Researcher: A leucine in one of the target's loops is surrounded by residues from all three CDRs of the starting nanobody. The target is an NADH:ubiquinone oxidoreductase 30kDa subunit domain-containing protein from unclassified Candidatus Omnitrophota.

Its sequence is: MTIDEIIKNISDRFQSKILNINKSSQKRAYLDIYPKDITEIARYIFKDMGFRFNTASGVDDFDALEILYHFSHDRSGIVISLRAMIKDRQDPHIDTITTITRSAWWIERELHELFGIEFNGNSDLRPLLLPDDWPKGVYPMRKDFPQPKRDSRKS

The nanobody starts as: QVQLVESGGGSVQAGGSLRLSCAASGSISSIIATGWYRQAPGKQRELVAAIYRNGNTVYADFVKGRFTISRDNAKNTVYLQMNSLKPEDTAVYYCKAKAPDEDDKPSDYDYWGQGTQVTVSS

In silico complex, binder last:
Amino acid sequence: MTIDEIIKNISDRFQSKILNINKSSQKRAYLDIYPKDITEIARYIFKDMGFRFNTASGVDDFDALEILYHFSHDRSGIVISLRAMIKDRQDPHIDTITTITRSAWWIERELHELFGIEFNGNSDLRPLLLPDDWPKGVYPMRKDFPQPKRDSRKS
Amino acid sequence: QVQLVESGGGSVQAGGSLRLSCAASGSISSIIATGWYRQAPGKQRELVAAIYRNGNTVYADFVKGRFTISRDNAKNTVYLQMNSLKPEDTAVYYCKAKAPDEDDKPSDYDYWGQGTQVTVSS
Repeated sequence: MTIDEIIKNISDRFQSKILNINKSSQKRAYLDIYPKDITEIARYIFKDMGFRFNTASGVDDFDALEILYHFSHDRSGIVISLRAMIKDRQDPHIDTITTITRSAWWIERELHELFGIEFNGNSDLRPLLLPDDWPKGVYPMRKDFPQPKRDSRKS
Repeated sequence: QVQLVESGGGSVQAGGSLRLSCAASGSISSIIATGWYRQAPGKQRELVAAIYRNGNTVYADFVKGRFTISRDNAKNTVYLQMNSLKPEDTAVYYCKAKAPDEDDKPSDYDYWGQGTQVTVSS
């Protein structure tokens, strides 16, 4: 399957639930979705299309907290990323995908600890490395977090 | 079981640099986060920096851009590059790793290294 065939398959299945498509190469595309549609679309990609779940990434984008869910099609080497934009910065939440794949368990804990995102249906959002006395409601990867700047682009 | 061995500590003058290393061995594929803590005499152990499996990093407020945490997956080693060292940075530095046990739920294990002394003289 080519990336264009994969994108067409997903778009035909979900139609208006696919808000935007950014094909960055013949091996990589980003599909924007509403957070409420994550479980349905991820289930199709993982279960029906046979993609492997790689990981998820968090981004604070002033307007939204974004989660990018990265899926690989092993035979073709193609990666499809679902981008969910969570607009409610005060109560950020999204349905868990751990009901689809248990391999998402650790990354949901990481994103919860670092961005404060609640994963509805994940009952095990215990801390990973932040100490017990870390201030509540303070999330290190949020842009409103008071942390000294570190210029990682120079490393 | 995960074993952590720190190295790279020592004595340095204020303004100097040190690079700490935390080499992991054993069941290392289960490590989901690694961090550096420090403890000065008479004080509680405090977080310095952390790096997560997904590559995200966290730094304590007192670091102020002077330290960098990084990871070399080929060597199973996490580094702490410490620049512009101050006498207040004098402490024993400990590496910590978090990993699940053989069952990925609900248990986690914390693994600690033995510590490496950093002494910064004025």

How do they meet?

Modeller: With each chain numbered sequentially, not by an antibody scheme, that leucine is Leu129. Binder Ala33, Ala50 and Lys96 rest against it, and Tyr37 hydrogen-bonds to its backbone. Nearby, CDR2 reaches target Glu110 and Glu113. Every structure and outcome here is a computed prediction, with nothing measured in a lab.

Researcher: Should I prioritize a variant combining Asn56 to His, Val58 to Met, Lys96 to Asp and Asp108 to Glu?

Modeller: No, predicted binding falls. His56 keeps the old contacts and Met58 adds target Leu130 and Trp134, but Asp96 only grazes target Leu129. Glu108 retains the salt bridges to target Arg109 and Arg126 while leaving Trp106. The lost packing may be responsible, though no mutation is isolated. The start remains the incumbent, our best design so far.

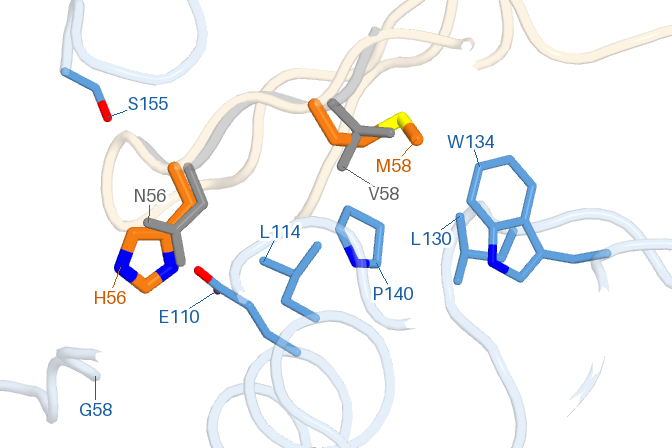
Asn56 to His and Val58 to Met, with old side chains gray, new ones orange, and target residues including Glu110, Trp134 and Pro140 blue. Each close-up shows one of several predicted models, with close polar atoms joined by dashes; the discussion ignores those that don't recur across predictions.

Researcher: Quick check on Asn54 to Tyr, Asn56 to Arg, Lys98 to Ala and Lys105 to Leu together: gain, loss or wash?

Modeller: A large predicted loss. In the incumbent, Asn54 hydrogen-bonds to target Thr55 and Ala56, Asn56 to target Glu110, and Lys98 to the backbone of target Leu128. The variant cannot be placed reliably, so crowding by the larger CDR2 side chains is only a guess.

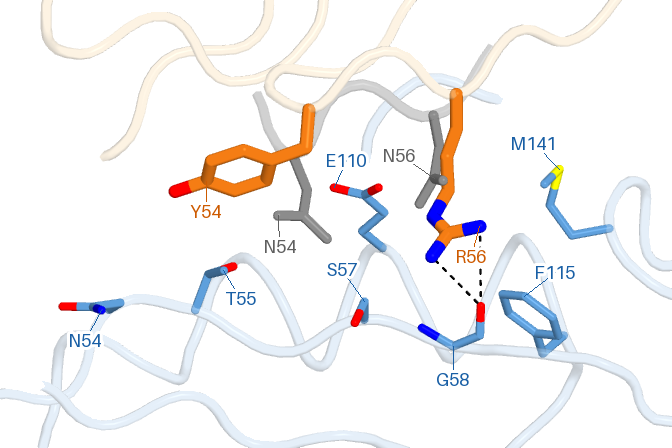
Asn56 to Arg and Asn54 to Tyr, with target Thr55, Glu110 and Met141.

Researcher: Tell me what Asp104 to Gly does to affinity.

Modeller: It leaves predicted affinity about unchanged. The aspartate has no stable partner, and glycine merely brushes target Arg102. Binder Leu47 picks up target Trp134, to no evident benefit.

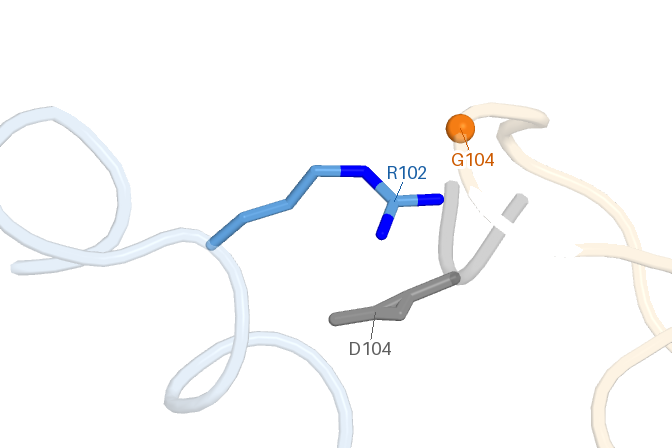
Asp104 to Gly near target Arg102, with the old binder laid onto the new pose.

Researcher: I'm curious whether Val58 to Ile holds the target more firmly than the incumbent does.

Modeller: Yes, more firmly in the prediction, so it becomes the incumbent. Valine touches target Pro140, while isoleucine also reaches Leu114, Leu130 and Met141. Its extra carbon probably fills this hydrophobic patch better, although binder Tyr52 loses packing against target Glu113, as does Lys96 against target Leu129.

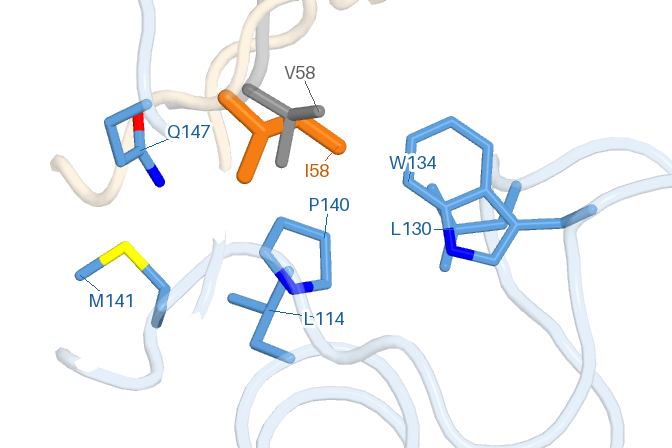
Val58 to Ile, with target Leu114, Leu130, Pro140 and Met141.

Researcher: Would Ala50 to Leu count as affinity-maturing?

Modeller: No, it sharply erodes predicted affinity. Alanine sits directly against target Leu129, and with leucine no dependable binding arrangement emerges. There may be room for only a small side chain.

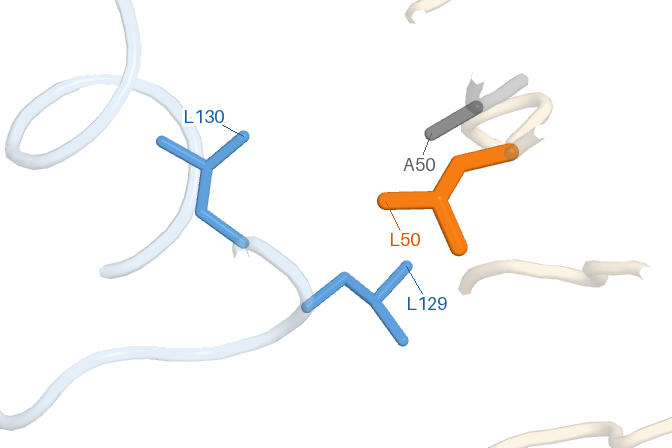
Ala50 to Leu, with target Leu129 and Leu130.

Researcher: Should Tyr52 to Gly be a priority to make?

Modeller: No, expected binding falls steeply. Tyrosine lies against target Glu110, Leu114, Leu128 and Leu129 and hydrogen-bonds to Glu113. Glycine keeps almost none of this, presumably leaving a cavity, and binder Lys98 loses its bond to the target backbone too.

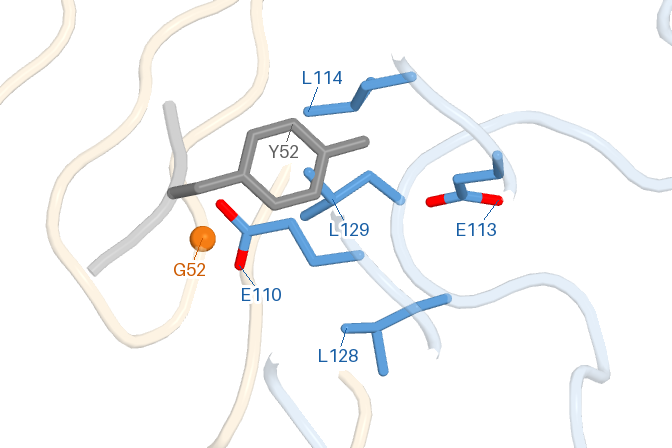
Tyr52 to Gly, with target Glu110, Glu113, Leu114, Leu128 and Leu129.

Researcher: Is Tyr59 to Asn a gain, a loss or a wash?

Modeller: A predicted wash. Neither side chain engages the target steadily, so the incumbent stands.

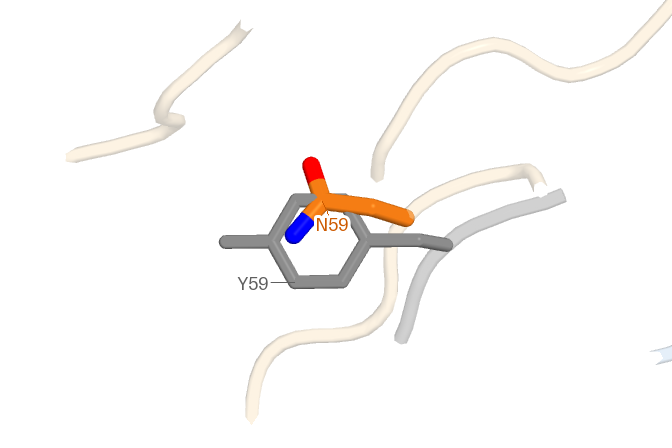
Tyr59 to Asn, with no target residue close enough to draw.

Researcher: Tell me what Thr34 to Pro, Ala50 to Tyr, Tyr52 to Phe and Ser107 to Val do together.

Modeller: They greatly lower predicted affinity. Thr34 and Ser107 only skim the target in the incumbent, whereas Ala50 and Tyr52 press against its Leu129. The variant has no trustworthy placement. Bulk at position 50 would fit the earlier leucine result, but phenylalanine also lacks the hydroxyl for bonding to target Glu113, and proline could distort the binder's backbone.

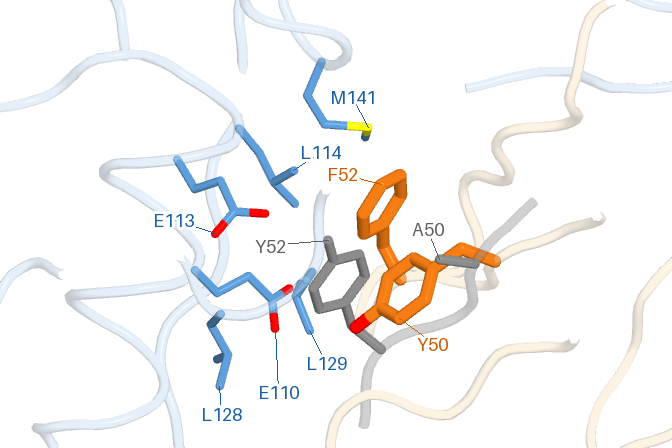
Tyr52 to Phe and Ala50 to Tyr, with target Glu113, Leu114 and Leu129.

Researcher: Does Asn54 to Ser leave the target more firmly bound?

Modeller: Yes, the modelled hold is firmer, and Ser54 joins Ile58 in the incumbent. Asparagine hydrogen-bonds to target Thr55 and the Ala56 backbone, while serine bonds to target Glu110 instead. A short hydroxyl side chain may suit that carboxylate and let the loop settle, since binder Tyr52 also regains its packing against target Glu113.

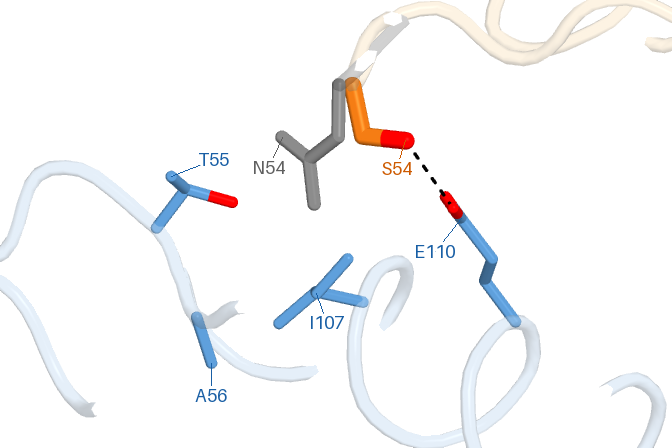
Asn54 to Ser, with target Thr55, Ala56 and Glu110.

Researcher: Would Pro100 to Thr mature affinity?

Modeller: No, computed affinity stays flat. Threonine keeps proline's contact with target Trp106 and adds Trp105, but binder Asp108 comes away from Trp106. The changes may cancel.

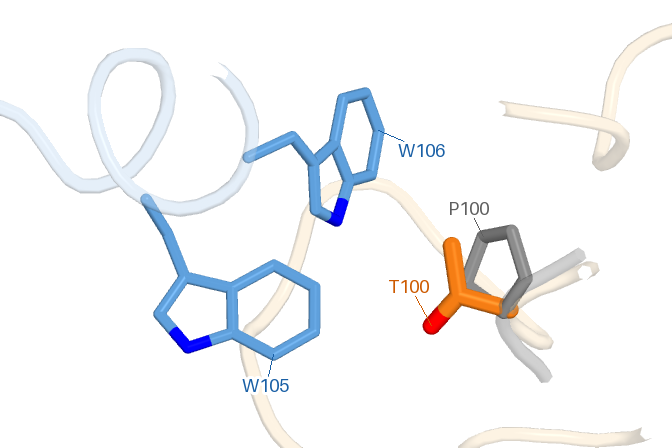
Pro100 to Thr, with target Trp105 and Trp106.

Researcher: Should I prioritize Ile32 to Leu, Thr34 to Met, Pro100 to Asn and Pro106 to Tyr as a set?

Modeller: Yes, predicted binding rises, and all four carry forward. Position 32 shifts from target Trp106 to Trp105 and Leu128. Asn100 also leaves target Trp106, which binder Arg53 and Ser54 now contact. Binder position 106 trades target Trp105 and a backbone bond to Arg126 for packing against Arg102, while Met34, like threonine, hardly reaches target Leu129. Binder Tyr37 gains target Pro131, and Lys98 loses its bond to the target backbone. Repacking around the tryptophans may explain the gain, but no single mutation can take credit.

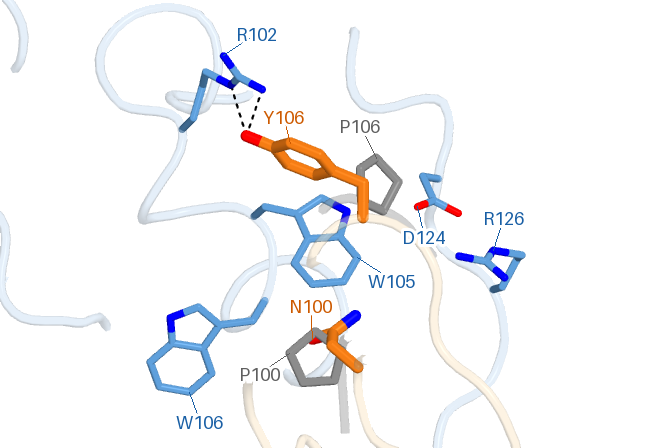
Pro106 to Tyr and Pro100 to Asn, with target Arg102, Trp105, Trp106 and Arg126.

Researcher: Quick check on Lys98 to Arg: gain, loss or wash?

Modeller: A wash, as modelled. Both lean on target Leu128 and put positive charge near Arg109. Arginine also approaches target Arg126, so the charge mismatch persists.

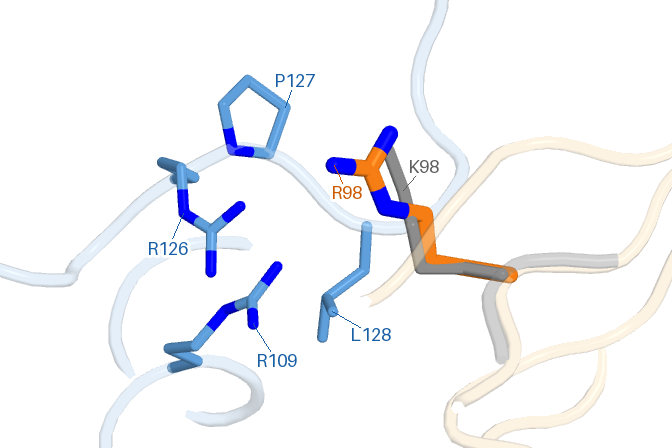
Lys98 to Arg, with target Arg109, Arg126 and Leu128.

Researcher: Tell me how Leu32 to Tyr affects affinity.

Modeller: It lowers predicted affinity. Leucine contacts target Trp105 and Leu128, whereas tyrosine packs against Trp106 and hydrogen-bonds to it. Binder Arg53 and Ser54 lose that tryptophan, and Ser54 loses its backbone bond to target Glu110. The new ring seems to compete with CDR2.

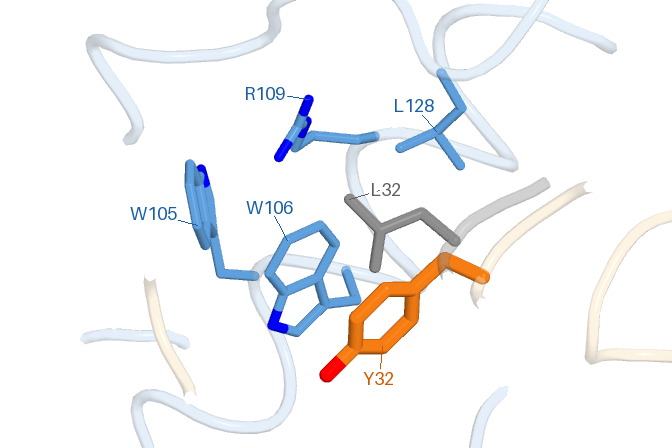
Leu32 to Tyr, with target Trp105, Trp106 and Leu128.

Researcher: I'm curious whether Lys105 to Arg gives a firmer hold.

Modeller: No, the predicted hold is about as firm. Either side chain only grazes target Trp105, and the charge is the same.

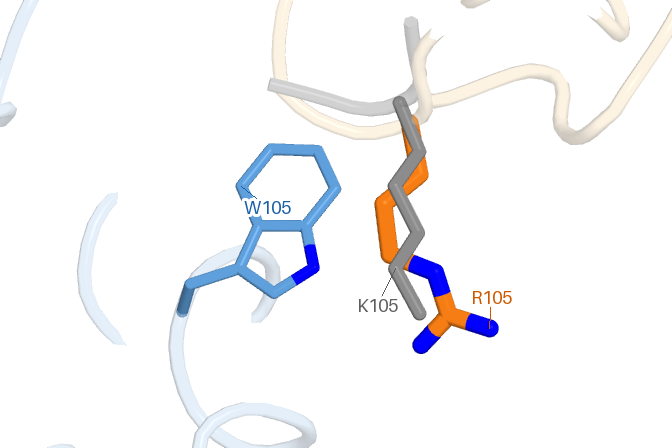
Lys105 to Arg, with target Trp105.

Researcher: Would combining Asn56 to Lys, Tyr59 to Met, Ala97 to Ser and Lys98 to Leu be affinity-maturing?

Modeller: No, expected affinity erodes severely. Lys56 still touches target Leu114 but gives up Met141 and the hydrogen bond to Glu110, bonding to the backbone of target Gly58 instead. Positions 59 and 97 lose only faint contacts. Leu98 keeps target Leu128 without the charge mismatch, while binder Tyr106 moves from target Arg102 to Asp124 and Arg126. Losing Asn56 is a plausible cause, but it is not isolated.

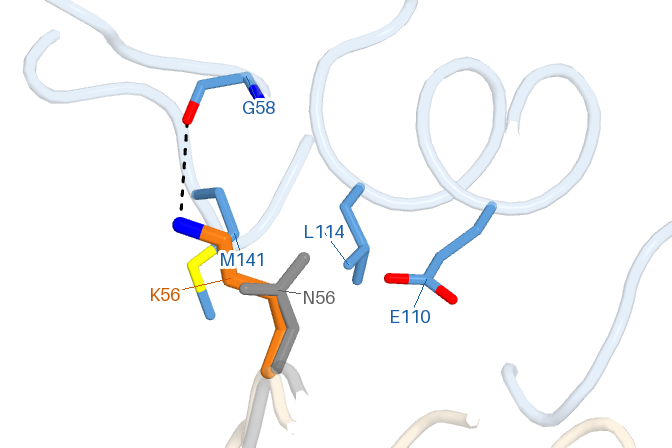
Asn56 to Lys, with target Gly58, Glu110, Leu114 and Met141.

Researcher: Which design comes out best overall?

Modeller: The incumbent carrying Val58 to Ile, Asn54 to Ser, Ile32 to Leu, Thr34 to Met, Pro100 to Asn and Pro106 to Tyr. It is predicted to bind far better than the start, with a confidently modelled interface.

Its sequence is: QVQLVESGGGSVQAGGSLRLSCAASGSISSILAMGWYRQAPGKQRELVAAIYRSGNTIYADFVKGRFTISRDNAKNTVYLQMNSLKPEDTAVYYCKAKANDEDDKYSDYDYWGQGTQVTVSS

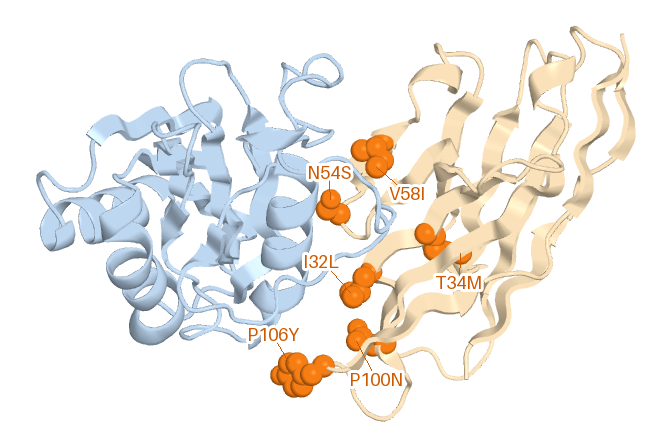
The final complex, with the target pale blue, the binder pale orange and the side chains that differ from the start as orange spheres.

Researcher: What does this target want from a binder?

Modeller: The predictions favor a closely fitted CDR2. That means a small Ala50 against target Leu129, the ring and hydroxyl of Tyr52 spanning the target's leucines and Glu113, and a hydrophobic Ile58 against target Leu114 and Pro140. Short polar side chains at binder positions 54 and 56 hydrogen-bond to target Glu110, although Asn56 never changes alone.

Around that core, the best design keeps Tyr37 bonded to the target backbone and an acidic Asp108 paired with target Arg109 and Arg126. Binder Leu32, Met34, Asn100 and Tyr106 are favored as a group.

The predictions argue against bulk at binder position 50, stripping the side chain from 52, tyrosine at 32 and, less certainly, long positive side chains at 56. The single mutations tried at 59, 98, 100, 104 and 105 make little difference.